Antibody variants against a VOC domain-containing protein

Target, a VOC domain-containing protein: MTVELFAGVPVSDLPRALDWYGRLFGAEPSFLPNDVEAVWEVAEHRHVYVELKPEDAGHSMVTLFVDDLDERVAAITDRGLEPALRETYDNGVRKVTYRDPDGNEVGLGGGPVAA

Starting antibody Fv, numbered sequentially along each chain: VH: EVQLVESGAEVKKPGSSVKVSCKASGDTFSKGIISWVRQAPGQGLEWMGGIIIRLDKANYAQKFQGRVTITADESTSTAYMELSSLRSEDTAVYYCARHPQYDPDRPWGGFYLAVWGQGTTVTVSS VL: QSALTQPASVSGSLGQSVTISCTGSSSDIGDLGYLSWYQQHPGKAPNLMIYDTTRASGVSNRFSGSKSGNTASLTISGLQAEDEADYYCSSYQKHNIIVFGGGTKLTVL

This is the structural model for those sequences.
Amino acid sequence: MTVELFAGVPVSDLPRALDWYGRLFGAEPSFLPNDVEAVWEVAEHRHVYVELKPEDAGHSMVTLFVDDLDERVAAITDRGLEPALRETYDNGVRKVTYRDPDGNEVGLGGGPVAA
Amino acid sequence: EVQLVESGAEVKKPGSSVKVSCKASGDTFSKGIISWVRQAPGQGLEWMGGIIIRLDKANYAQKFQGRVTITADESTSTAYMELSSLRSEDTAVYYCARHPQYDPDRPWGGFYLAVWGQGTTVTVSS
Amino acid sequence: QSALTQPASVSGSLGQSVTISCTGSSSDIGDLGYLSWYQQHPGKAPNLMIYDTTRASGVSNRFSGSKSGNTASLTISGLQAEDEADYYCSSYQKHNIIVFGGGTKLTVL
Repeated sequence: MTVELFAGVPVSDLPRALDWYGRLFGAEPSFLPNDVEAVWEVAEHRHVYVELKPEDAGHSMVTLFVDDLDERVAAITDRGLEPALRETYDNGVRKVTYRDPDGNEVGLGGGPVAA
Repeated sequence: EVQLVESGAEVKKPGSSVKVSCKASGDTFSKGIISWVRQAPGQGLEWMGGIIIRLDKANYAQKFQGRVTITADESTSTAYMELSSLRSEDTAVYYCARHPQYDPDRPWGGFYLAVWGQGTTVTVSS
Repeated sequence: QSALTQPASVSGSLGQSVTISCTGSSSDIGDLGYLSWYQQHPGKAPNLMIYDTTRASGVSNRFSGSKSGNTASLTISGLQAEDEADYYCSSYQKHNIIVFGGGTKLTVL
């Protein structure tokens, strides 16, 4: 049995969100099911989508836990985005948080830094 | 009532381009999607591409990638399909078709061709 | 892109029923794939008949759509002379691509 995950991110301006999330994910959307939503398949069966829904914009939090955190962060910087926050927890887990123009948060988590 | 009116028939030489227009009325033009479909004489329907008007974002069938450009002009409620480097096998009837507008009760169920234009005959001959 | 397979032709007598099949991959007809049916009379533009399993506005209840696995079916009951036409299935695929079946010519005997 396969569960498809679609994590929804409400935004107030869809063209702006397409640019911002395109820079975050380094890709065009995997598909656009209509003229108010866009979907990125970030891993097999795991998707993040944006939805034009101004009344709820800015209130989502999504975190992706990855094994290539430093490489991803460097690539995102090269595409023109900077983290809003960097954290290291007591167990050595790291989290880098990006904040979109509406205030939605997308985090990238990873394991401890070697050394 | 949604209506689509296409431009008139065209006769073109090989190697030239054609641009077919599709004027929409009866709904909010900027909302939704317009597709282009062609049909060569005696052949079936072939989807060429479409445009999400609000986003000015077009996508194309692989067969036509690099030769087709689909655009929309909101000020005139008109979509366009331009096919370049014409060959005799591009002789066909070219249809525009309007997808249904977004319905929050069926958010991912709107990829069908609800309303069709009358078709534009394009003949490519020397 | 995945192909949709339809029989080239089907026939039936006035008053009887026929079924036109459309077979594709799981992505063409399965969970995210919506399939639609179009009727085209000679020299005319196609008309939408069925989207998924819902009849389009103004379409006779003699037309019905169903799907099971990778096969969708258009069933026409109570055949009438005006049902003689070409019928196409179409599905939506990833990357906002639409594919048509090859078409089925229905002959009413």

Every structure and binding effect here was predicted by computation, not measured.

Mutant 1. Following heavy-chain p.Ser30Asp, the complex was predicted to be about as stable as with the starting design, which remained the parent. This CDR-H1 serine only grazed target Asp35, and aspartate made no lasting contact, so there was probably little to lose.

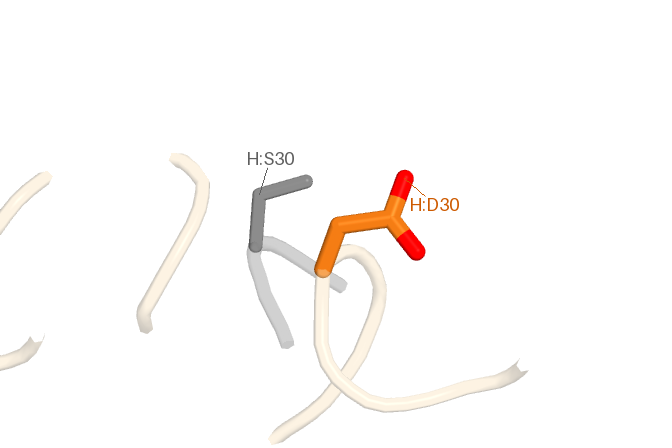
Heavy-chain p.Ser30Asp, old side chain gray and new orange, with no target residue (blue in other close-ups) near enough to draw. Only one of the repeated predictions is pictured each time, with dashes for its possible hydrogen bonds; the text goes by what most predictions agree on, which may be fewer bonds.

Mutant 2. Heavy-chain p.Ile52Asn/p.Phe111Arg/p.Ala114Asp gave far weaker predicted binding than the parent and was dropped. Ile52 had packed against target Leu32 and Asp35, and Phe111 against target Pro33, while Ala114 had no steady partner. The mutant could not be placed reliably. Making two hydrophobic contacts polar may have hurt, but no change was isolated.

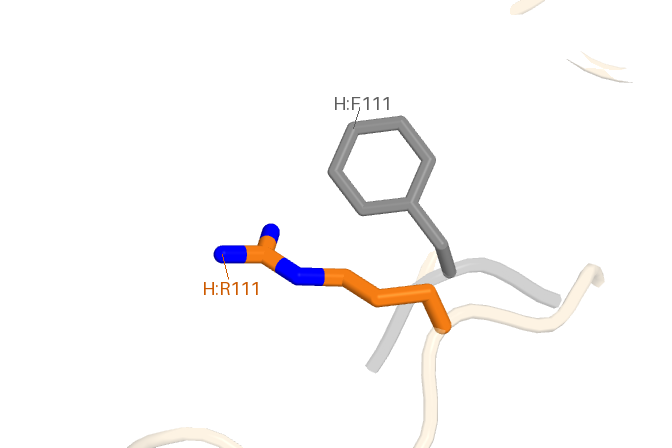
Heavy-chain p.Phe111Arg, with the parent overlaid on the new pose and no target residue near enough to draw.

Mutant 3. Modelled binding after heavy-chain p.Arg54Leu was reduced, and the parent stayed. The CDR-H2 arginine had lain against target Asp35 and formed a salt bridge with it. Leucine cannot pair with a carboxylate, a plausible cause, although its own position was uncertain.

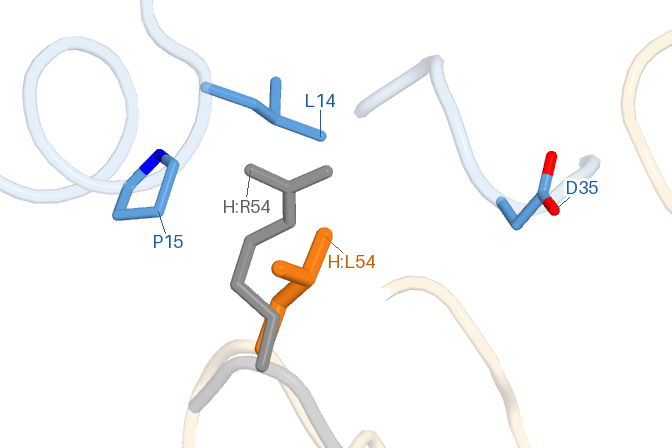
Heavy-chain p.Arg54Leu near target Leu14, Pro15 and Asp35, with the parent overlaid on the new pose.

Mutant 4. Heavy-chain p.Lys57Tyr was roughly neutral for predicted binding and was not kept. In CDR-H2, a salt bridge to target Glu28 became a hydrogen bond, while packing against target Leu32 persisted. Both side chains combine a nonpolar body with a polar tip, which may explain the even trade.

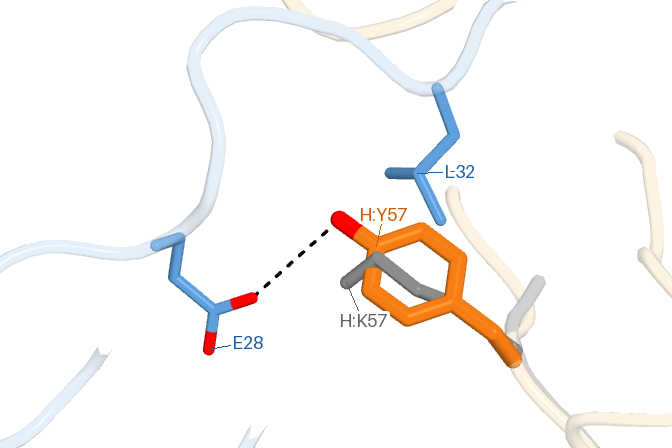
Heavy-chain p.Lys57Tyr with target Glu28 and Leu32.

Mutant 5. With heavy-chain p.Ser30Arg/p.Ile52Met and light-chain p.Asn96Gln, computed affinity decreased, so the parent stood. Heavy-chain Ser30 had been peripheral, but heavy-chain Ile52 and light-chain Asn96 both touched target Leu32, the asparagine also hydrogen-bonding to its backbone. Longer side chains might fit poorly there, though no dependable structure emerged to show it.

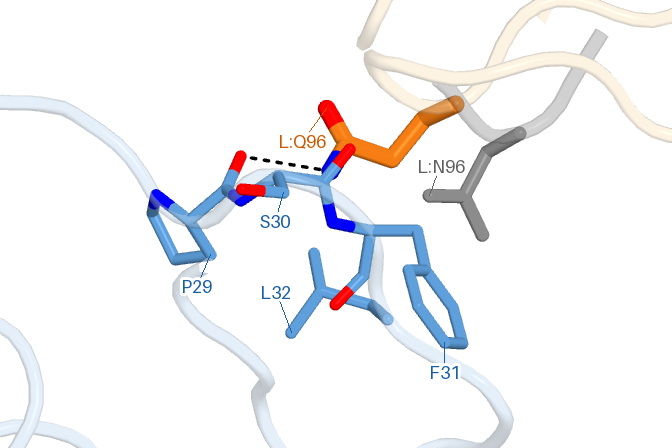
Light-chain p.Asn96Gln with target Pro29, Ser30, Phe31 and Leu32.

Mutant 6. Following heavy-chain p.Arg54Tyr, the modelled complex was far less stable, and arginine was retained. The new contacts were unresolved. Like leucine, tyrosine removed the positive charge facing target Asp35, and its rigid ring may have been harder still to accommodate.

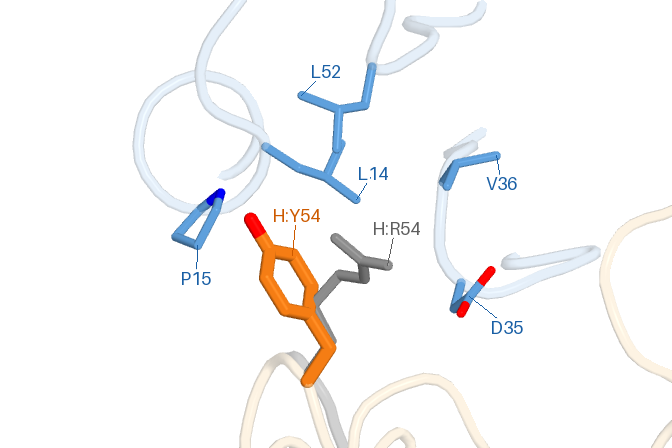
Heavy-chain p.Arg54Tyr with target Leu14, Pro15, Asp35, Val36 and Leu52.

Mutant 7. Against the parent, heavy-chain p.Ser30Tyr/p.Ile52Tyr with light-chain p.Asn96Ile was predicted to bind more weakly and was discarded. Isoleucine could not supply the asparagine's side-chain hydrogen bond to target Leu32, and heavy-chain Tyr52 may have crowded target Leu32 and Asp35. With three changes and an uncertain arrangement, the cause remained open.

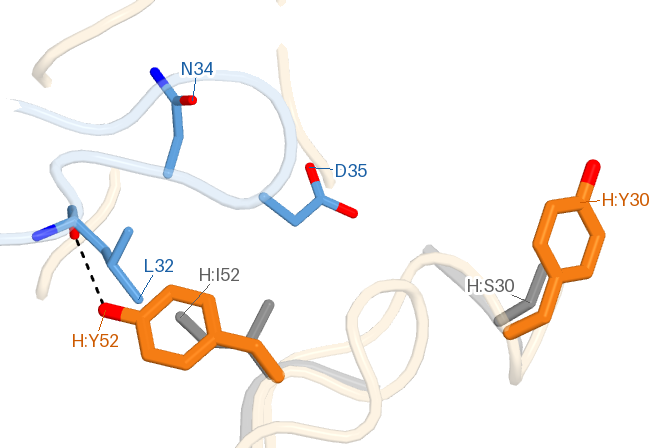
Heavy-chain p.Ser30Tyr/p.Ile52Tyr with target Leu32, Asn34 and Asp35.

Mutant 8. Predicted binding fell after heavy-chain p.Leu55Tyr, so leucine stayed. It had reached from CDR-H2 to Leu14, Pro15 and Leu18, a hydrophobic patch on a target helix. Tyrosine could not be positioned with confidence, and was perhaps too large or polar for that surface.

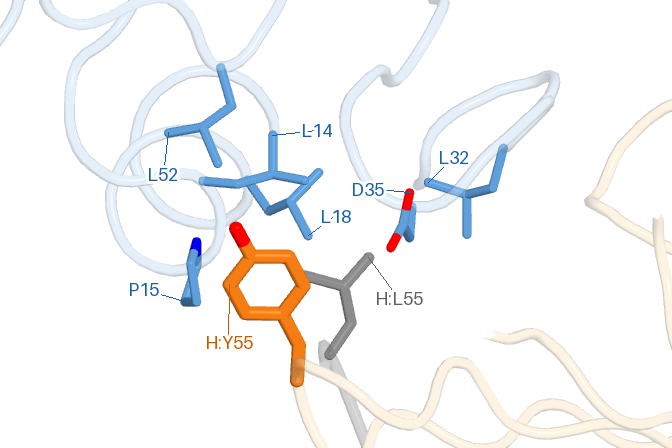
Heavy-chain p.Leu55Tyr with target residues including Leu14, Pro15 and Leu18.

Mutant 9. Heavy-chain p.Tyr102Gln was unfavorable for computed binding and was set aside. The CDR-H3 tyrosine had rested on target loop residues Asn34 and Val36. Flexible glutamine probably replaced that broad ring poorly, though the model left its contacts unclear.

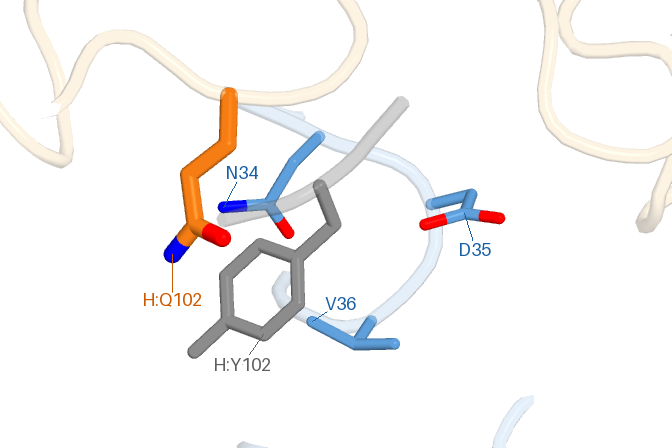
Heavy-chain p.Tyr102Gln with target Asn34, Asp35 and Val36.

Mutant 10. With light-chain p.Lys94His, expected affinity roughly matched that of the parent, which was retained. The CDR-L3 lysine's salt bridge to target Glu41 vanished, and histidine found no steady partner. The bridge apparently contributed little, as is common when water competes for exposed charges.

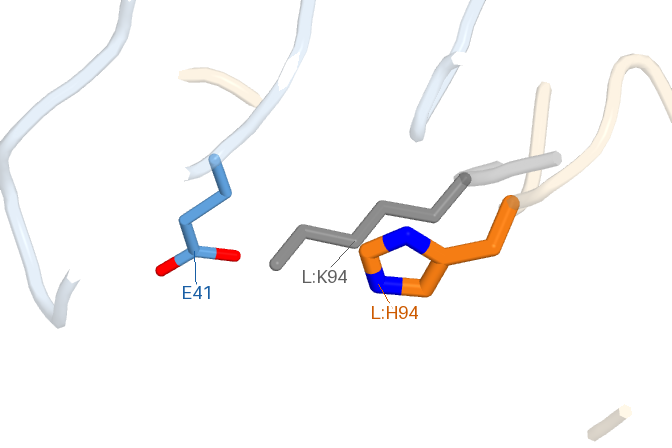
Light-chain p.Lys94His with target Glu41.

Mutant 11. Following heavy-chain p.Ile52His, the predicted complex was more stable, and this mutant became the parent. Histidine preserved the CDR-H2 packing against target Leu32 and Asp35 and added a hydrogen bond to the backbone of target Asn34. A compact ring able to do both plausibly suited this loop. Elsewhere, heavy-chain Lys31 reached target Asp35, heavy-chain Leu55 reached target Leu32, and light-chain Tyr92 hydrogen-bonded to that leucine's backbone. Heavy-chain Trp108 lost its packing with target Phe31 and its hydrogen bond to target Glu37.

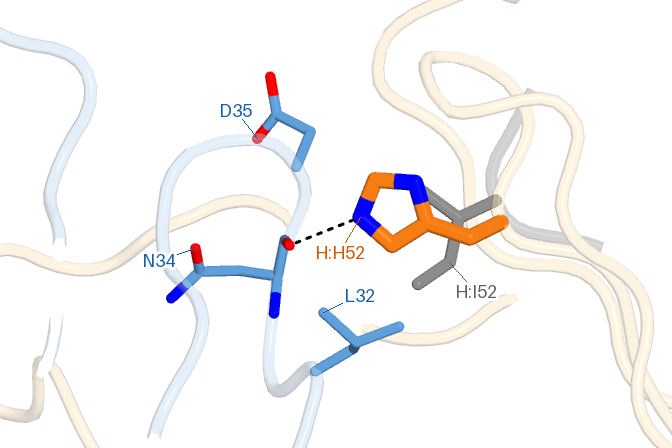
Heavy-chain p.Ile52His with target Leu32, Asn34 and Asp35.

Mutant 12. Light-chain p.Gln93Val was modelled as weaker than the new parent and was rejected. The CDR-L3 glutamine had merely brushed target Phe31, and valine held no contact. Heavy-chain Trp108 and Phe111 gained packing with target Phe31, but light-chain Asn96 stopped packing against target Leu32, suggesting an indirect cost through a shift of the loop.

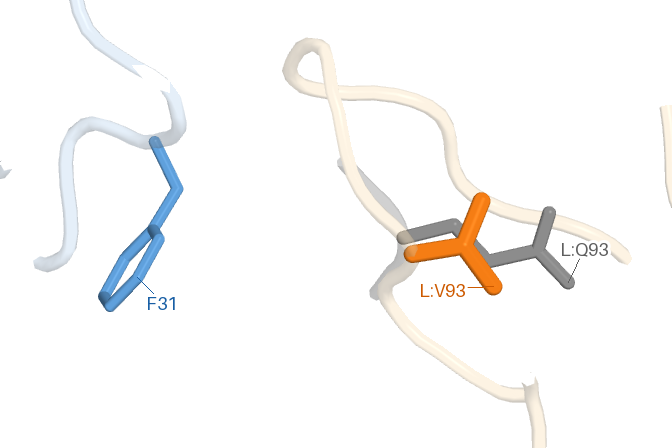
Light-chain p.Gln93Val with target Phe31.

Mutant 13. Computed binding improved after heavy-chain p.Trp108Leu, which was carried forward. In the parent, this CDR-H3 tryptophan lay against target strand residues Phe6 and Tyr49. Leucine kept both contacts, added packing with target Glu37, and hydrogen-bonded to it through its own backbone. The smaller hydrophobic side chain may have let the loop settle closer.

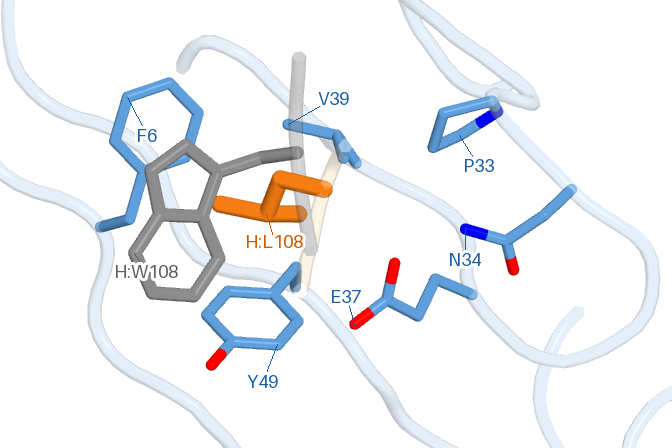
Heavy-chain p.Trp108Leu with target residues including Phe6, Glu37 and Tyr49.

Mutant 14. The predicted effect of heavy-chain p.Ile33Tyr on binding was unfavorable, leaving the parent in place. Isoleucine in CDR-H1 had touched target Asn34, whereas tyrosine made no stable contact. Heavy-chain Lys57 also lost target Leu32. Gains elsewhere apparently did not compensate: heavy-chain Phe111 and light-chain Tyr92 packed against that leucine, and the backbone of heavy-chain Tyr102 hydrogen-bonded to target Asp35.

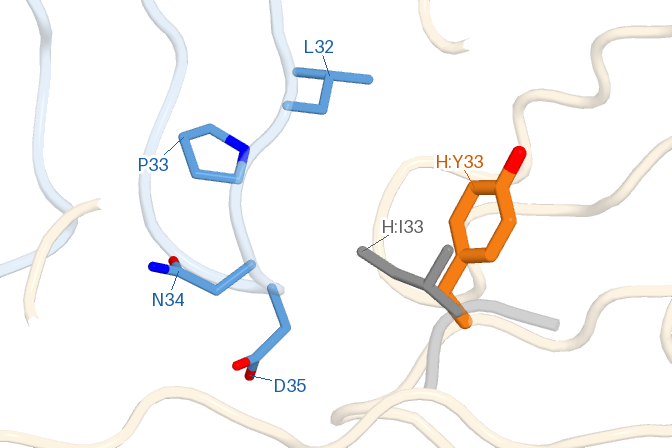
Heavy-chain p.Ile33Tyr with target Leu32, Pro33, Asn34 and Asp35.

Mutant 15. With light-chain p.Asp28Thr, modelled affinity was about level with the parent, and the change was not adopted. The CDR-L1 aspartate had sat near target Glu4 and Glu44, while threonine engaged nothing steadily. Any repulsion between those like charges was probably weak.

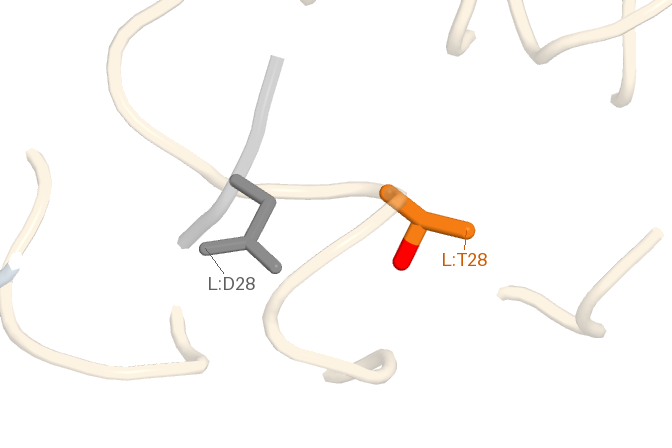
Light-chain p.Asp28Thr, with the parent overlaid on the new pose and no target residue near enough to draw.

Mutant 16. Following heavy-chain p.His52Ile/p.Ala58Thr and light-chain p.Tyr92Phe, the complex was predicted to be more stable, and all three were kept. Restored Ile52 still packed against target Leu32 and Asp35, and Phe92 against target Phe31 and Pro33, but the hydrogen bonds their predecessors made to the target backbone disappeared. Neither residue at heavy-chain 58 made steady contact. The backbone of heavy-chain Gly32 gained a hydrogen bond to target Asp35, while heavy-chain Leu55 lost target Leu32 and light-chain Lys94 lost target Phe31. These contacts did not readily explain the gain, and no single change could be credited.

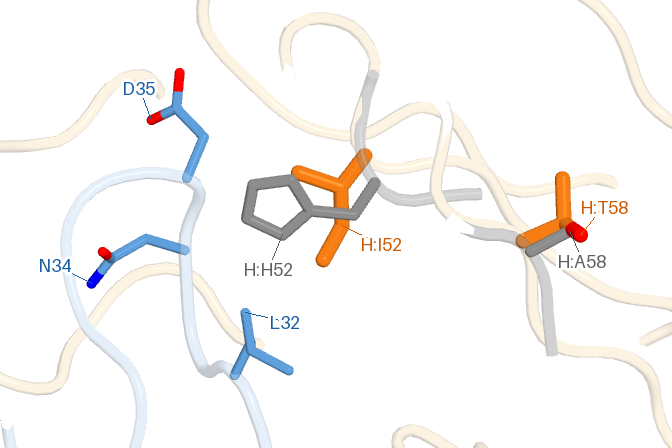
Heavy-chain p.His52Ile/p.Ala58Thr with target Leu32, Asn34 and Asp35.

Mutant 16 was the best overall, with far better predicted binding than the start and moderate confidence in its modelled interface. Its net changes were heavy-chain p.Ala58Thr/p.Trp108Leu and light-chain p.Tyr92Phe.

Final sequence: VH: EVQLVESGAEVKKPGSSVKVSCKASGDTFSKGIISWVRQAPGQGLEWMGGIIIRLDKTNYAQKFQGRVTITADESTSTAYMELSSLRSEDTAVYYCARHPQYDPDRPLGGFYLAVWGQGTTVTVSS VL: QSALTQPASVSGSLGQSVTISCTGSSSDIGDLGYLSWYQQHPGKAPNLMIYDTTRASGVSNRFSGSKSGNTASLTISGLQAEDEADYYCSSFQKHNIIVFGGGTKLTVL

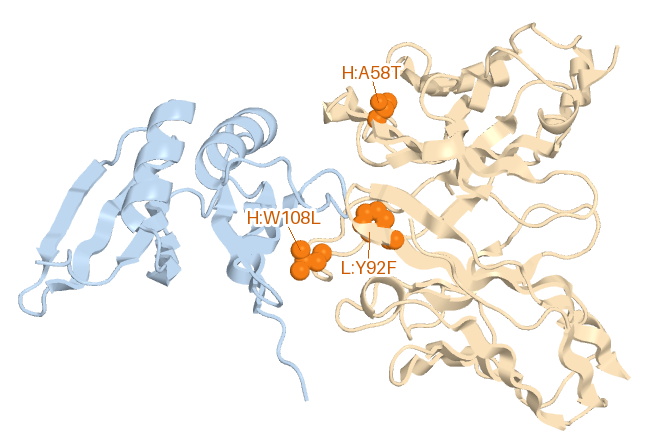
The final complex, target pale blue and antibody pale orange, with side chains that differ from the start as orange spheres.

The predictions favored a binder that gripped the target loop from Phe31 to Val36, with hydrophobic contacts on the neighboring helix and strands. On the heavy chain, that meant arginine at 54 facing target Asp35 (by the end, hydrogen-bonded to its backbone), leucine at 55 on the helix, isoleucine at 33 and tyrosine at 102 on the loop, and leucine rather than tryptophan at 108 against target Phe6 and Tyr49. At heavy-chain 52, histidine beat isoleucine as a lone change, although the best design carried isoleucine. Its light chain offered an aromatic ring at 92 to target Phe31 and Pro33, and asparagine at 96 to the backbone of target Leu32, though neither position was tested alone.

The predictions disfavored tyrosine at heavy-chain 33, 54 or 55, leucine at heavy-chain 54, glutamine at heavy-chain 102, valine at light-chain 93, and the combination that made heavy-chain 52, 111 and 114 polar. They were largely indifferent to the single changes of charge at heavy-chain 30 and 57 and light-chain 28 and 94.